# Fitting a minibinder to a MarR family regulator

The binder covers a largely helical surface, with hydrophobic patches bordered by polar side chains, on a MarR family winged helix-turn-helix transcriptional regulator from Paenibacillus physcomitrellae.

Target sequence: MCLEQGSQLHELVQGFRELKRTFHQVVSKQAEKMGITGIQFYVLAALREQPEMSMSDLAERVHLGNSTLSGVIDRMEKAGYVERKRSELDRRTVTLHLTDKGREIERQTNLLYQKAMGRISEIPQEEITQLIRTFRSIINLFETEKEGE

Starting binder, 66 residues: PPFYLLLKALYEGNPEEAAEDAGEDAEYFRKKLKKESGSSILRLISDFLFFLAFLVFIIAIKEERQ

This is the structural model for those sequences.
């Protein structure tokens, strides 16, 4: 008998993978309605949270390679969402800034995400409570091992 | 913010989506990642960490609605 068919381990592994995949599809679909990609929205959100980052700072923050991020930024600059400016503190440093258009597209896309995610609140509270109970049981087991019991 | 945490968890383990947007060969990166992580515990851990971020997001949403 194959342990992967009908097993709780199989269901768990597939459940985690499917959740991530379906969430990614929702993120991409909502961003597409605004004419951007999900990764472009992620970068917009990062610049909204912390304006005036260098390319390297932003790459570190969003955990992307510098060349990959540069390609994404080039497209966003062409679309008018982002602009490059020289830092007044160090004129050799170029920082990235949202334009007014970039701030507006981030705001509109964020509203679409809020609407799309609104149905998440329909999950029964008992389901959440049970998940929390399970996690607390696991945490308690690990805390016992860490203390050397 | 909870939604930003979820986006961060989504993208930190999946460079192929950003590569595709950047015009790079996302298919090559996707095949390489899938080949290396096809039976890898690292993929399972990554998917589980995303689930935890999603759980935080759900709880935050439900608390805002109360």
């Amino acid at each position: 008998m194959c342990l992967e068919q009908g097993s709780q381990l199989h269901e768990l592994v597939q459940g985690f993978r499917e959740l991530k995949r379906t969430f990614h599809q929702v993120v991409s679909k909502q961003a597409e309605k605004m004419g951007i990609t999900g990764i472009q929205f992620y970068v917009l959100a990062a610049l909204r949270e912390q304006p005036e980052m260098s390319m390297s700072d932003l790459a570190e923050r969003v955990h992307l390679g510098n060349s990959t991020l540069s390609g994404v930024i080039d497209r966003m600059e062409k679309a008018g969402y982002v602009e490059r400016k020289r830092s007044e503190l160090d004129r050799r440093t170029v920082t990235l800034h949202l334009t007014d258009k970039g701030r507006e597209i981030e705001r509109q896309t964020n509203l679409l995400y809020q609407k799309a995610m609104g149905r998440i609140s329909e999950i029964p509270q008992e389901e959440i409570t049970q998940l929390i109970r399970t996690f607390r049981s696991i945490i308690n087991l690990f805390e016992t091992e860490k203390e050397g019991e | 913010p909870p939604f930003y945490l979820l986006l961060k968890a989504l993208y930190e383990g999946n460079p192929e989506e950003a590569a595709e947007d950047a015009g790079e060969d996302a298919e090559y990166f996707r095949k390489k990642l899938k080949k290396e992580s096809g039976s890898s515990i690292l993929r399972l851990i990554s998917d589980f960490l995303f689930f935890l971020a999603f759980l935080v997001f759900i709880i935050a949403i439900k608390e805002e609605r109360q």

The binder's first helix lies against target F23, I39 and Y42, and its second reaches target H24 and L64. Its fourth runs from target F16 and K20 to M117, I120 and I128. All structures and binding outcomes here are computed, and none has been tested by experiment.

## 1. K32E and I61Y

Binder K32, in helix 3, has no lasting target contact, while I61, in helix 4, rests on target S121. Should this design bind worse than the starting binder?

Result: No, it is predicted to bind better and becomes the running best. Y61 reaches target M117 and I120 as well as S121, and E32 makes no lasting contact. The ring's broader coverage may explain the gain, though neither change is tested alone.

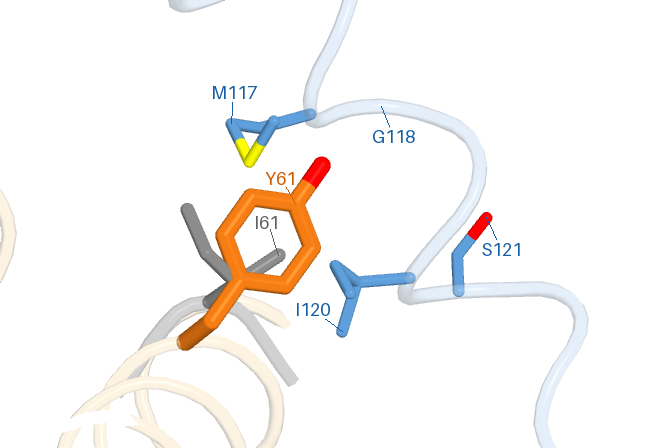
I61Y beside target M117, I120 and S121, with the old side chain gray, the new one orange and target residues blue. Here and below, any dashes link polar atoms that lie close in one sampled model; some don't hold up in repeat predictions, and the text doesn't count them.

## 2. L7F and E12R

In binder helix 1, L7 sits against target V27, F41 and Y42, and E12 grazes target Y42 and H63. Is this design a stronger binder than the running best?

Result: No, it is predicted to be far weaker and is dropped. No reliable binding pose emerges. Phenylalanine may crowd the leucine's site, or the charge reversal may be unfavorable.

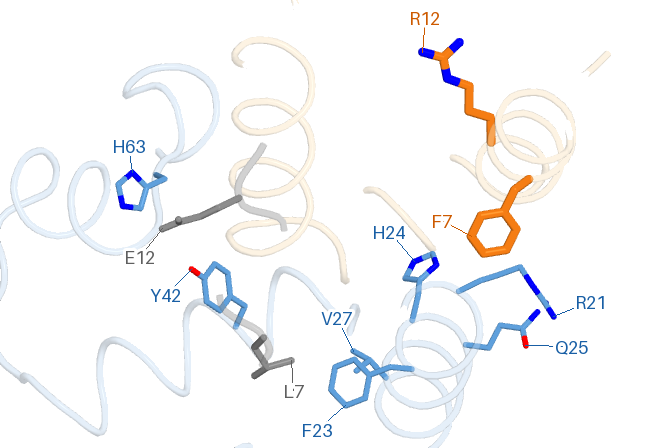
L7F and E12R, overlaid on the earlier pose, near target V27, Y42 and H63.

## 3. Y4F and F29Y

Binder Y4, in helix 1, touches target A45, A46 and E49. Binder F29, in helix 3, touches target L64 and T68. How would these changes affect the interaction?

Result: They are predicted to make little difference and are not kept. F4 retains target A45 and A46 and meets Y42 and R61, while Y29 keeps its partners. The rings probably matter more than the hydroxyls.

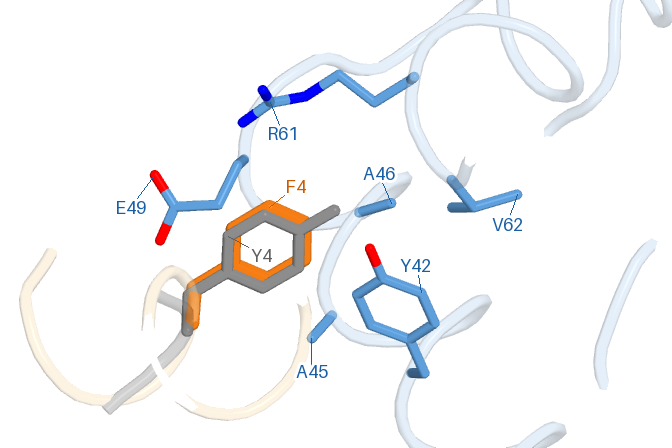
Y4F among target Y42, A45, A46, E49 and R61.

## 4. L55I and I59V

In binder helix 4, L55 brushes target L131 and I59 leans on target I128. Should this design bind worse than the running best?

Result: No, predicted binding is about the same, and the running best stays. I55 settles against target L131 while V59 only skims I128, so the two shifts may offset each other.

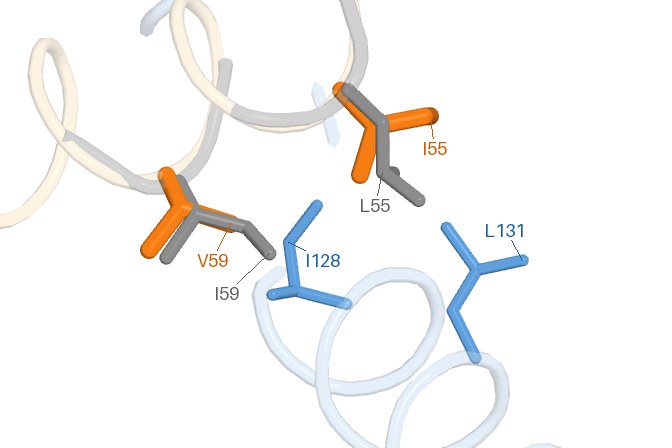
L55I and I59V beside target I128 and L131.

## 5. A22L and I58V

Binder A22, in helix 2, just reaches target I39, and I58, in helix 4, nestles against target I120 and I123. Does this design bind more strongly?

Result: No, it is expected to bind far more weakly and is discarded. Its placement is uncertain. Leucine may need too much room, or valine may leave a hydrophobic gap.

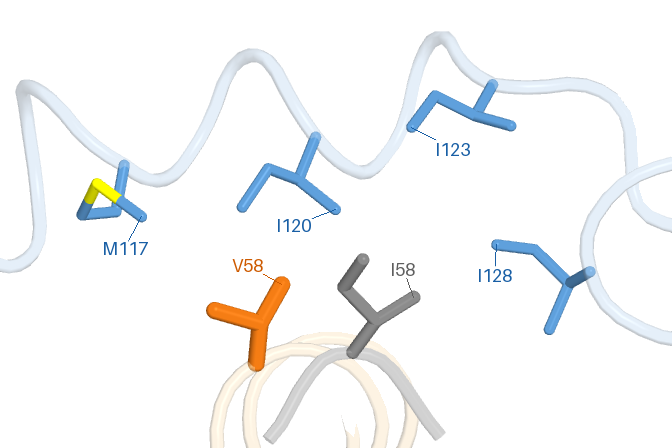
I58V near target M117, I120, I123 and I128.

## 6. E12Q and D21Q

Binder E12 lightly touches target Y42 and H63. Binder D21, in helix 2, hydrogen-bonds to target H24 and lies against G38 and I39. How would replacing both acids with amides affect binding?

Result: It is predicted to weaken binding greatly, so both acids stay. The model gives no trustworthy pose. Lost negative charge or a disturbed bond to target H24 could be responsible.

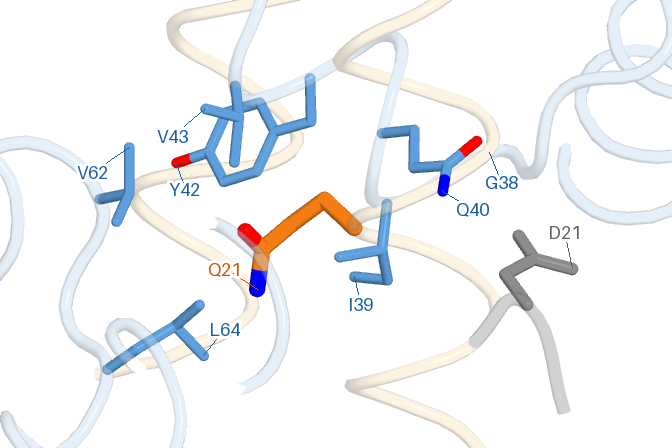
D21Q, overlaid on the earlier pose, near target G38, I39 and Q40.

## 7. E36P

Binder E36, in helix 3, makes no persistent contact with the target. Should proline here make binding worse?

Result: Yes, predicted binding is far worse, with no dependable pose, and E36 stays. Interface contacts do not explain this. Proline lacks the backbone hydrogen that a helix uses for bonding, so it may distort the binder's fold.

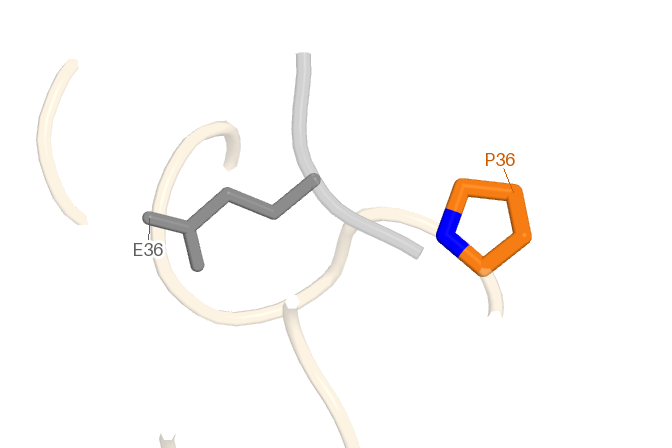
E36P, overlaid on the earlier pose, with no target residue close enough to draw.

## 8. G23T and K62N

Binder G23 sits in a loop without a regular target partner. Binder K62, in helix 4, hydrogen-bonds to the backbone of target I123 and lies along Q125 and I128. Is this design a stronger binder?

Result: No, it is modelled as far weaker and is set aside. It cannot be placed confidently. Asparagine may fall short of lysine's partners, or the loop may need glycine's flexibility.

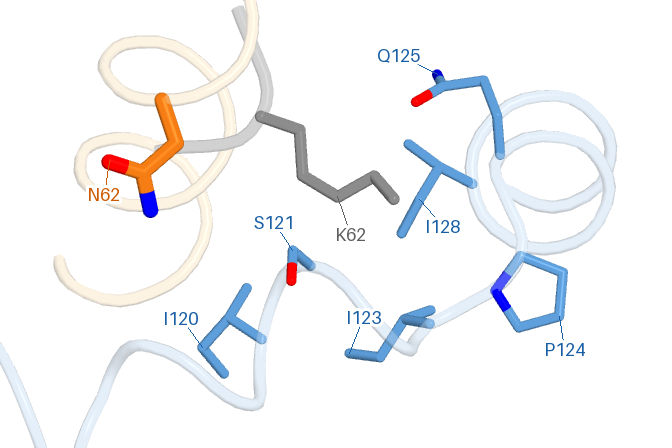
K62N, overlaid on the earlier pose, near target I123, Q125 and I128.

## 9. L10Q

Binder L10, in helix 1, presses against target F23, H24 and V27. How would glutamine change the interaction?

Result: It is predicted to weaken it sharply and is rejected. No convincing pose is found. This lone change suggests that the patch around target F23 needs a hydrophobic partner, since burying an unpaired amide is costly.

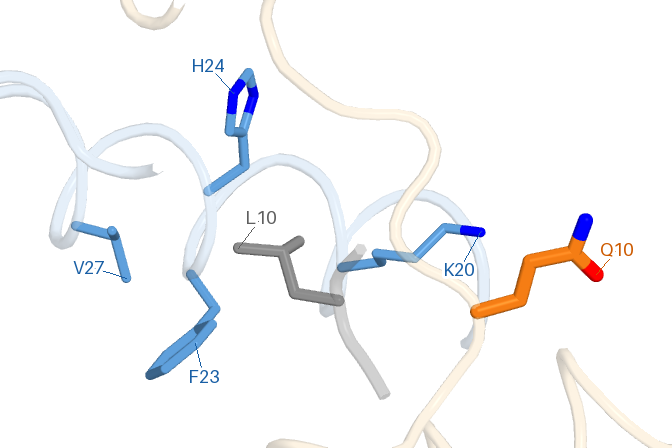
L10Q, overlaid on the earlier pose, beside target F23, H24 and V27.

## 10. Y11Q and F57V

Binder Y11, in helix 1, covers target G38, I39 and Y42, while F57, in helix 4, meets target M117. Should this design bind worse than the running best?

Result: Yes, it is expected to bind far worse, so both rings stay. Its pose is unresolved. Losing aromatic surface on both main contact helices is a plausible cause, but their shares cannot be separated.

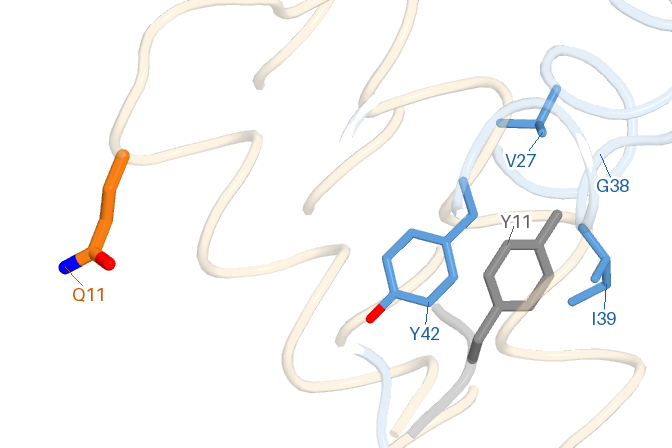
Y11Q, overlaid on the earlier pose, beside target G38, I39 and Y42.

## 11. A18F and D47E

Binder A18, in helix 2, grazes target I39. Binder D47, in helix 4, touches target F16 and R17 and forms a salt bridge with K20. Does this design bind more strongly?

Result: No, it is predicted to be weaker and is not kept. F18 contacts target I39 and T68, while E47 keeps F16 and R17 but loses the salt bridge. The longer acid may misplace its charge, though bulk at position 18 could also contribute.

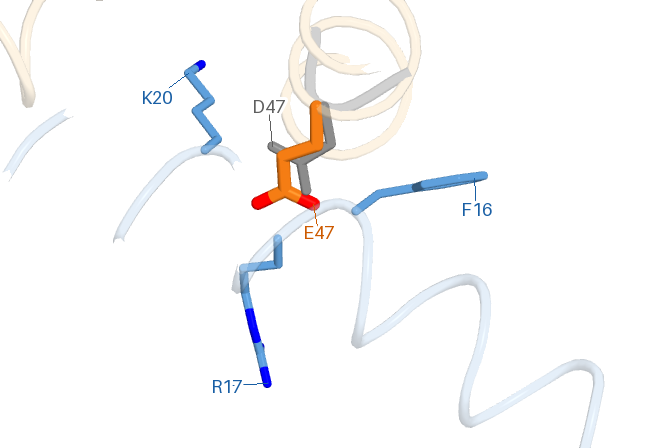
D47E beside target F16, R17 and K20.

## 12. L10F and G13T

In binder helix 1, L10 contacts target F23, H24 and V27, and G13 has no consistent partner. How would these changes affect the interaction?

Result: They are predicted to strengthen it, making this the running best. F10 lies against target K20, F23 and H24, and the T13 backbone hydrogen-bonds to target K20. Unlike glutamine, phenylalanine keeps position 10 hydrophobic. Its ring, the new bond or both may help.

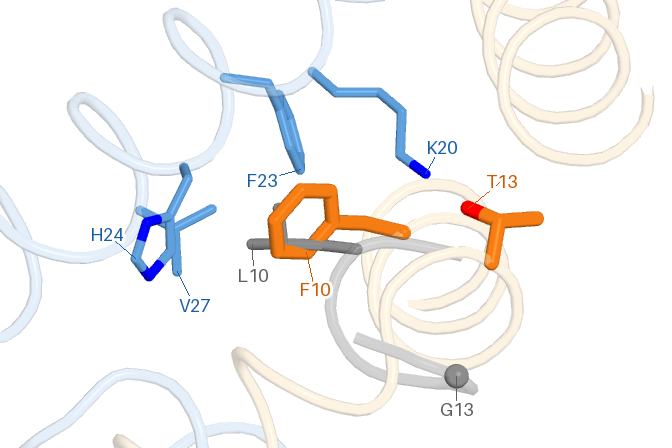
L10F and G13T near target K20, F23 and H24.

## 13. Y4L and A18V

Binder Y4 now spans target Y42, A45, A46 and E49, while A18 brushes target I39 and L64. Should this design bind worse than the running best?

Result: Yes, computed binding is far worse, and both changes are dropped. L4 retains only target A45, and V18 presses on target L64. Reduced coverage could matter, as could placing a branched valine, a poorer helix former than alanine, in helix 2.

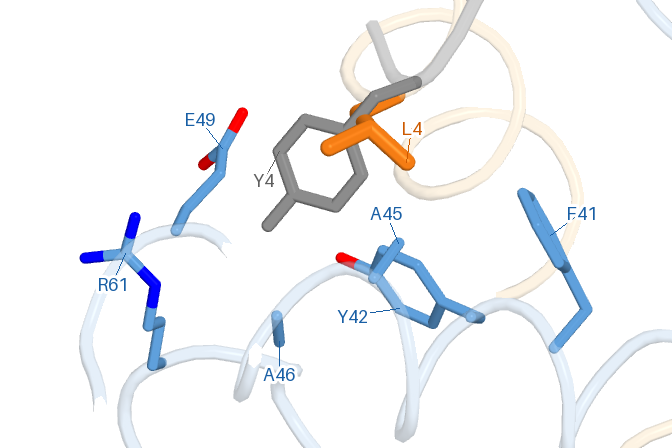
Y4L among target Y42, A45, A46 and E49.

## 14. Y11F and E24A

Binder Y11 rests on target G38, I39 and Y42 and hydrogen-bonds to the I39 backbone. Binder E24, in a loop, hydrogen-bonds to target T68. Is this design a stronger binder?

Result: No, it is modelled as weaker, and the running best stands. F11 keeps the ring's contacts, and A24 hardly reaches target T68. Both hydrogen bonds disappear, and either loss could account for the decline.

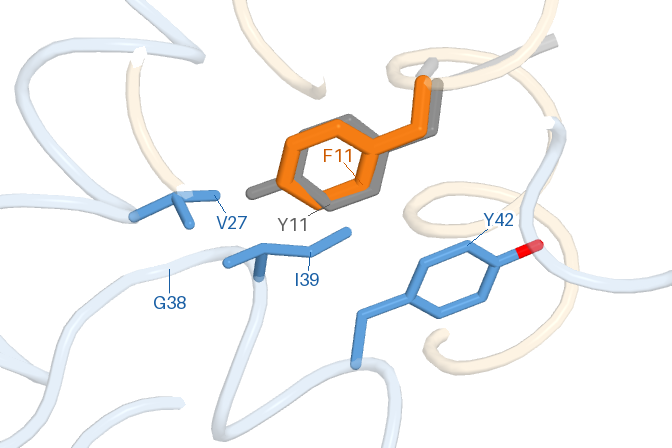
Y11F beside target G38, I39 and Y42.

## 15. E17A

Binder E17, in helix 2, makes only glancing contact with target H24. How would alanine change the interaction?

Result: It is predicted to strengthen it and is carried forward. Binder A17 and D21 now both sit against target H24. A small, helix-favoring side chain probably lets helix 2 fit more closely.

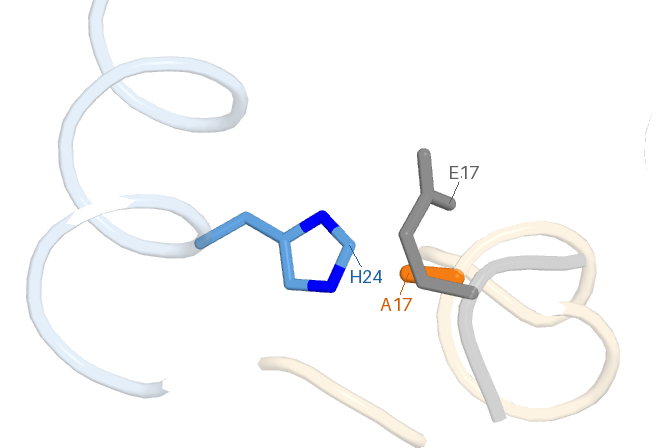
E17A beside target H24.

## 16. Y4L and F57Y

Binder Y4 touches target Y42, A45, A46 and E49, and F57 touches target M117 and I120. Should this design bind worse than the running best?

Result: No, predicted binding is about the same, and neither change is kept. L4 holds target Y42, A45 and E49, and Y57 keeps both partners. This points toward A18V as the problem in design 13, although the accompanying changes differ.

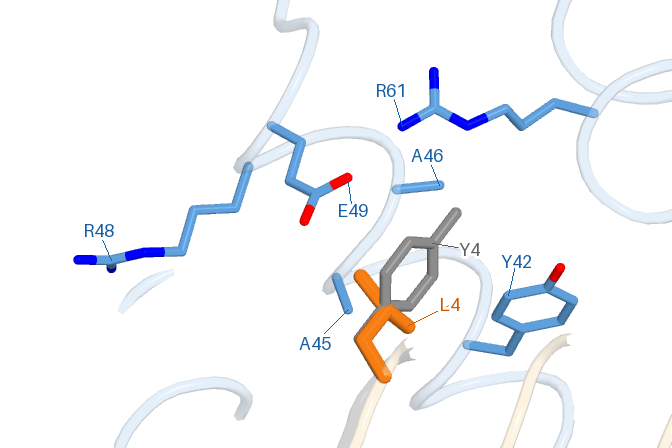
Y4L near target Y42, A45, A46 and E49.

## What the target wants

The best design overall is design 15, which carries L10F, G13T, E17A, K32E and I61Y. It is predicted to bind far better than the start, with a confidently modelled interface.

Final binder: PPFYLLLKAFYETNPEAAAEDAGEDAEYFRKELKKESGSSILRLISDFLFFLAFLVFIIAYKEERQ

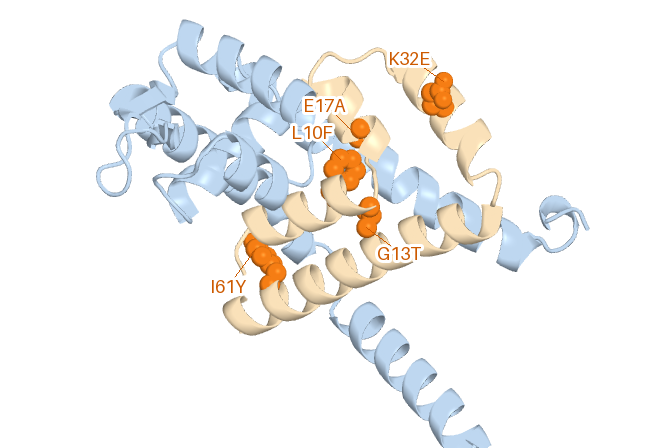
The final complex, with the target pale blue, the binder pale orange and side chains that differ from the start as orange spheres.

The predictions favor two largely hydrophobic helical faces. In binder helix 1, F3, L7, F10 and Y11 cover the surface around target F23, I39 and Y42. In helix 4, F48, F50, F51 and F54 cover target F16, L19 and F23, although these binder positions are never varied. Binder F57, I58 and Y61 gather around target M117 and I120. Positions 4, 29, 55, 57 and 59 appear to tolerate some hydrophobic or aromatic swaps.

Around these faces, the predictions favor alanine at binder positions 17 and 18, and polar groups with suitable reach: binder D47 to target K20, D21 to target H24, E24 to target T68, and Y11 and K62 to the target backbone. Support for these pairings comes from designs with two changes each.

The clearest things to avoid are a polar side chain such as glutamine at binder position 10 and proline within helix 3. Paired changes also caution against added bulk at positions 7, 18 and 22, smaller side chains at 57 and 58, and replacing E12 or G23.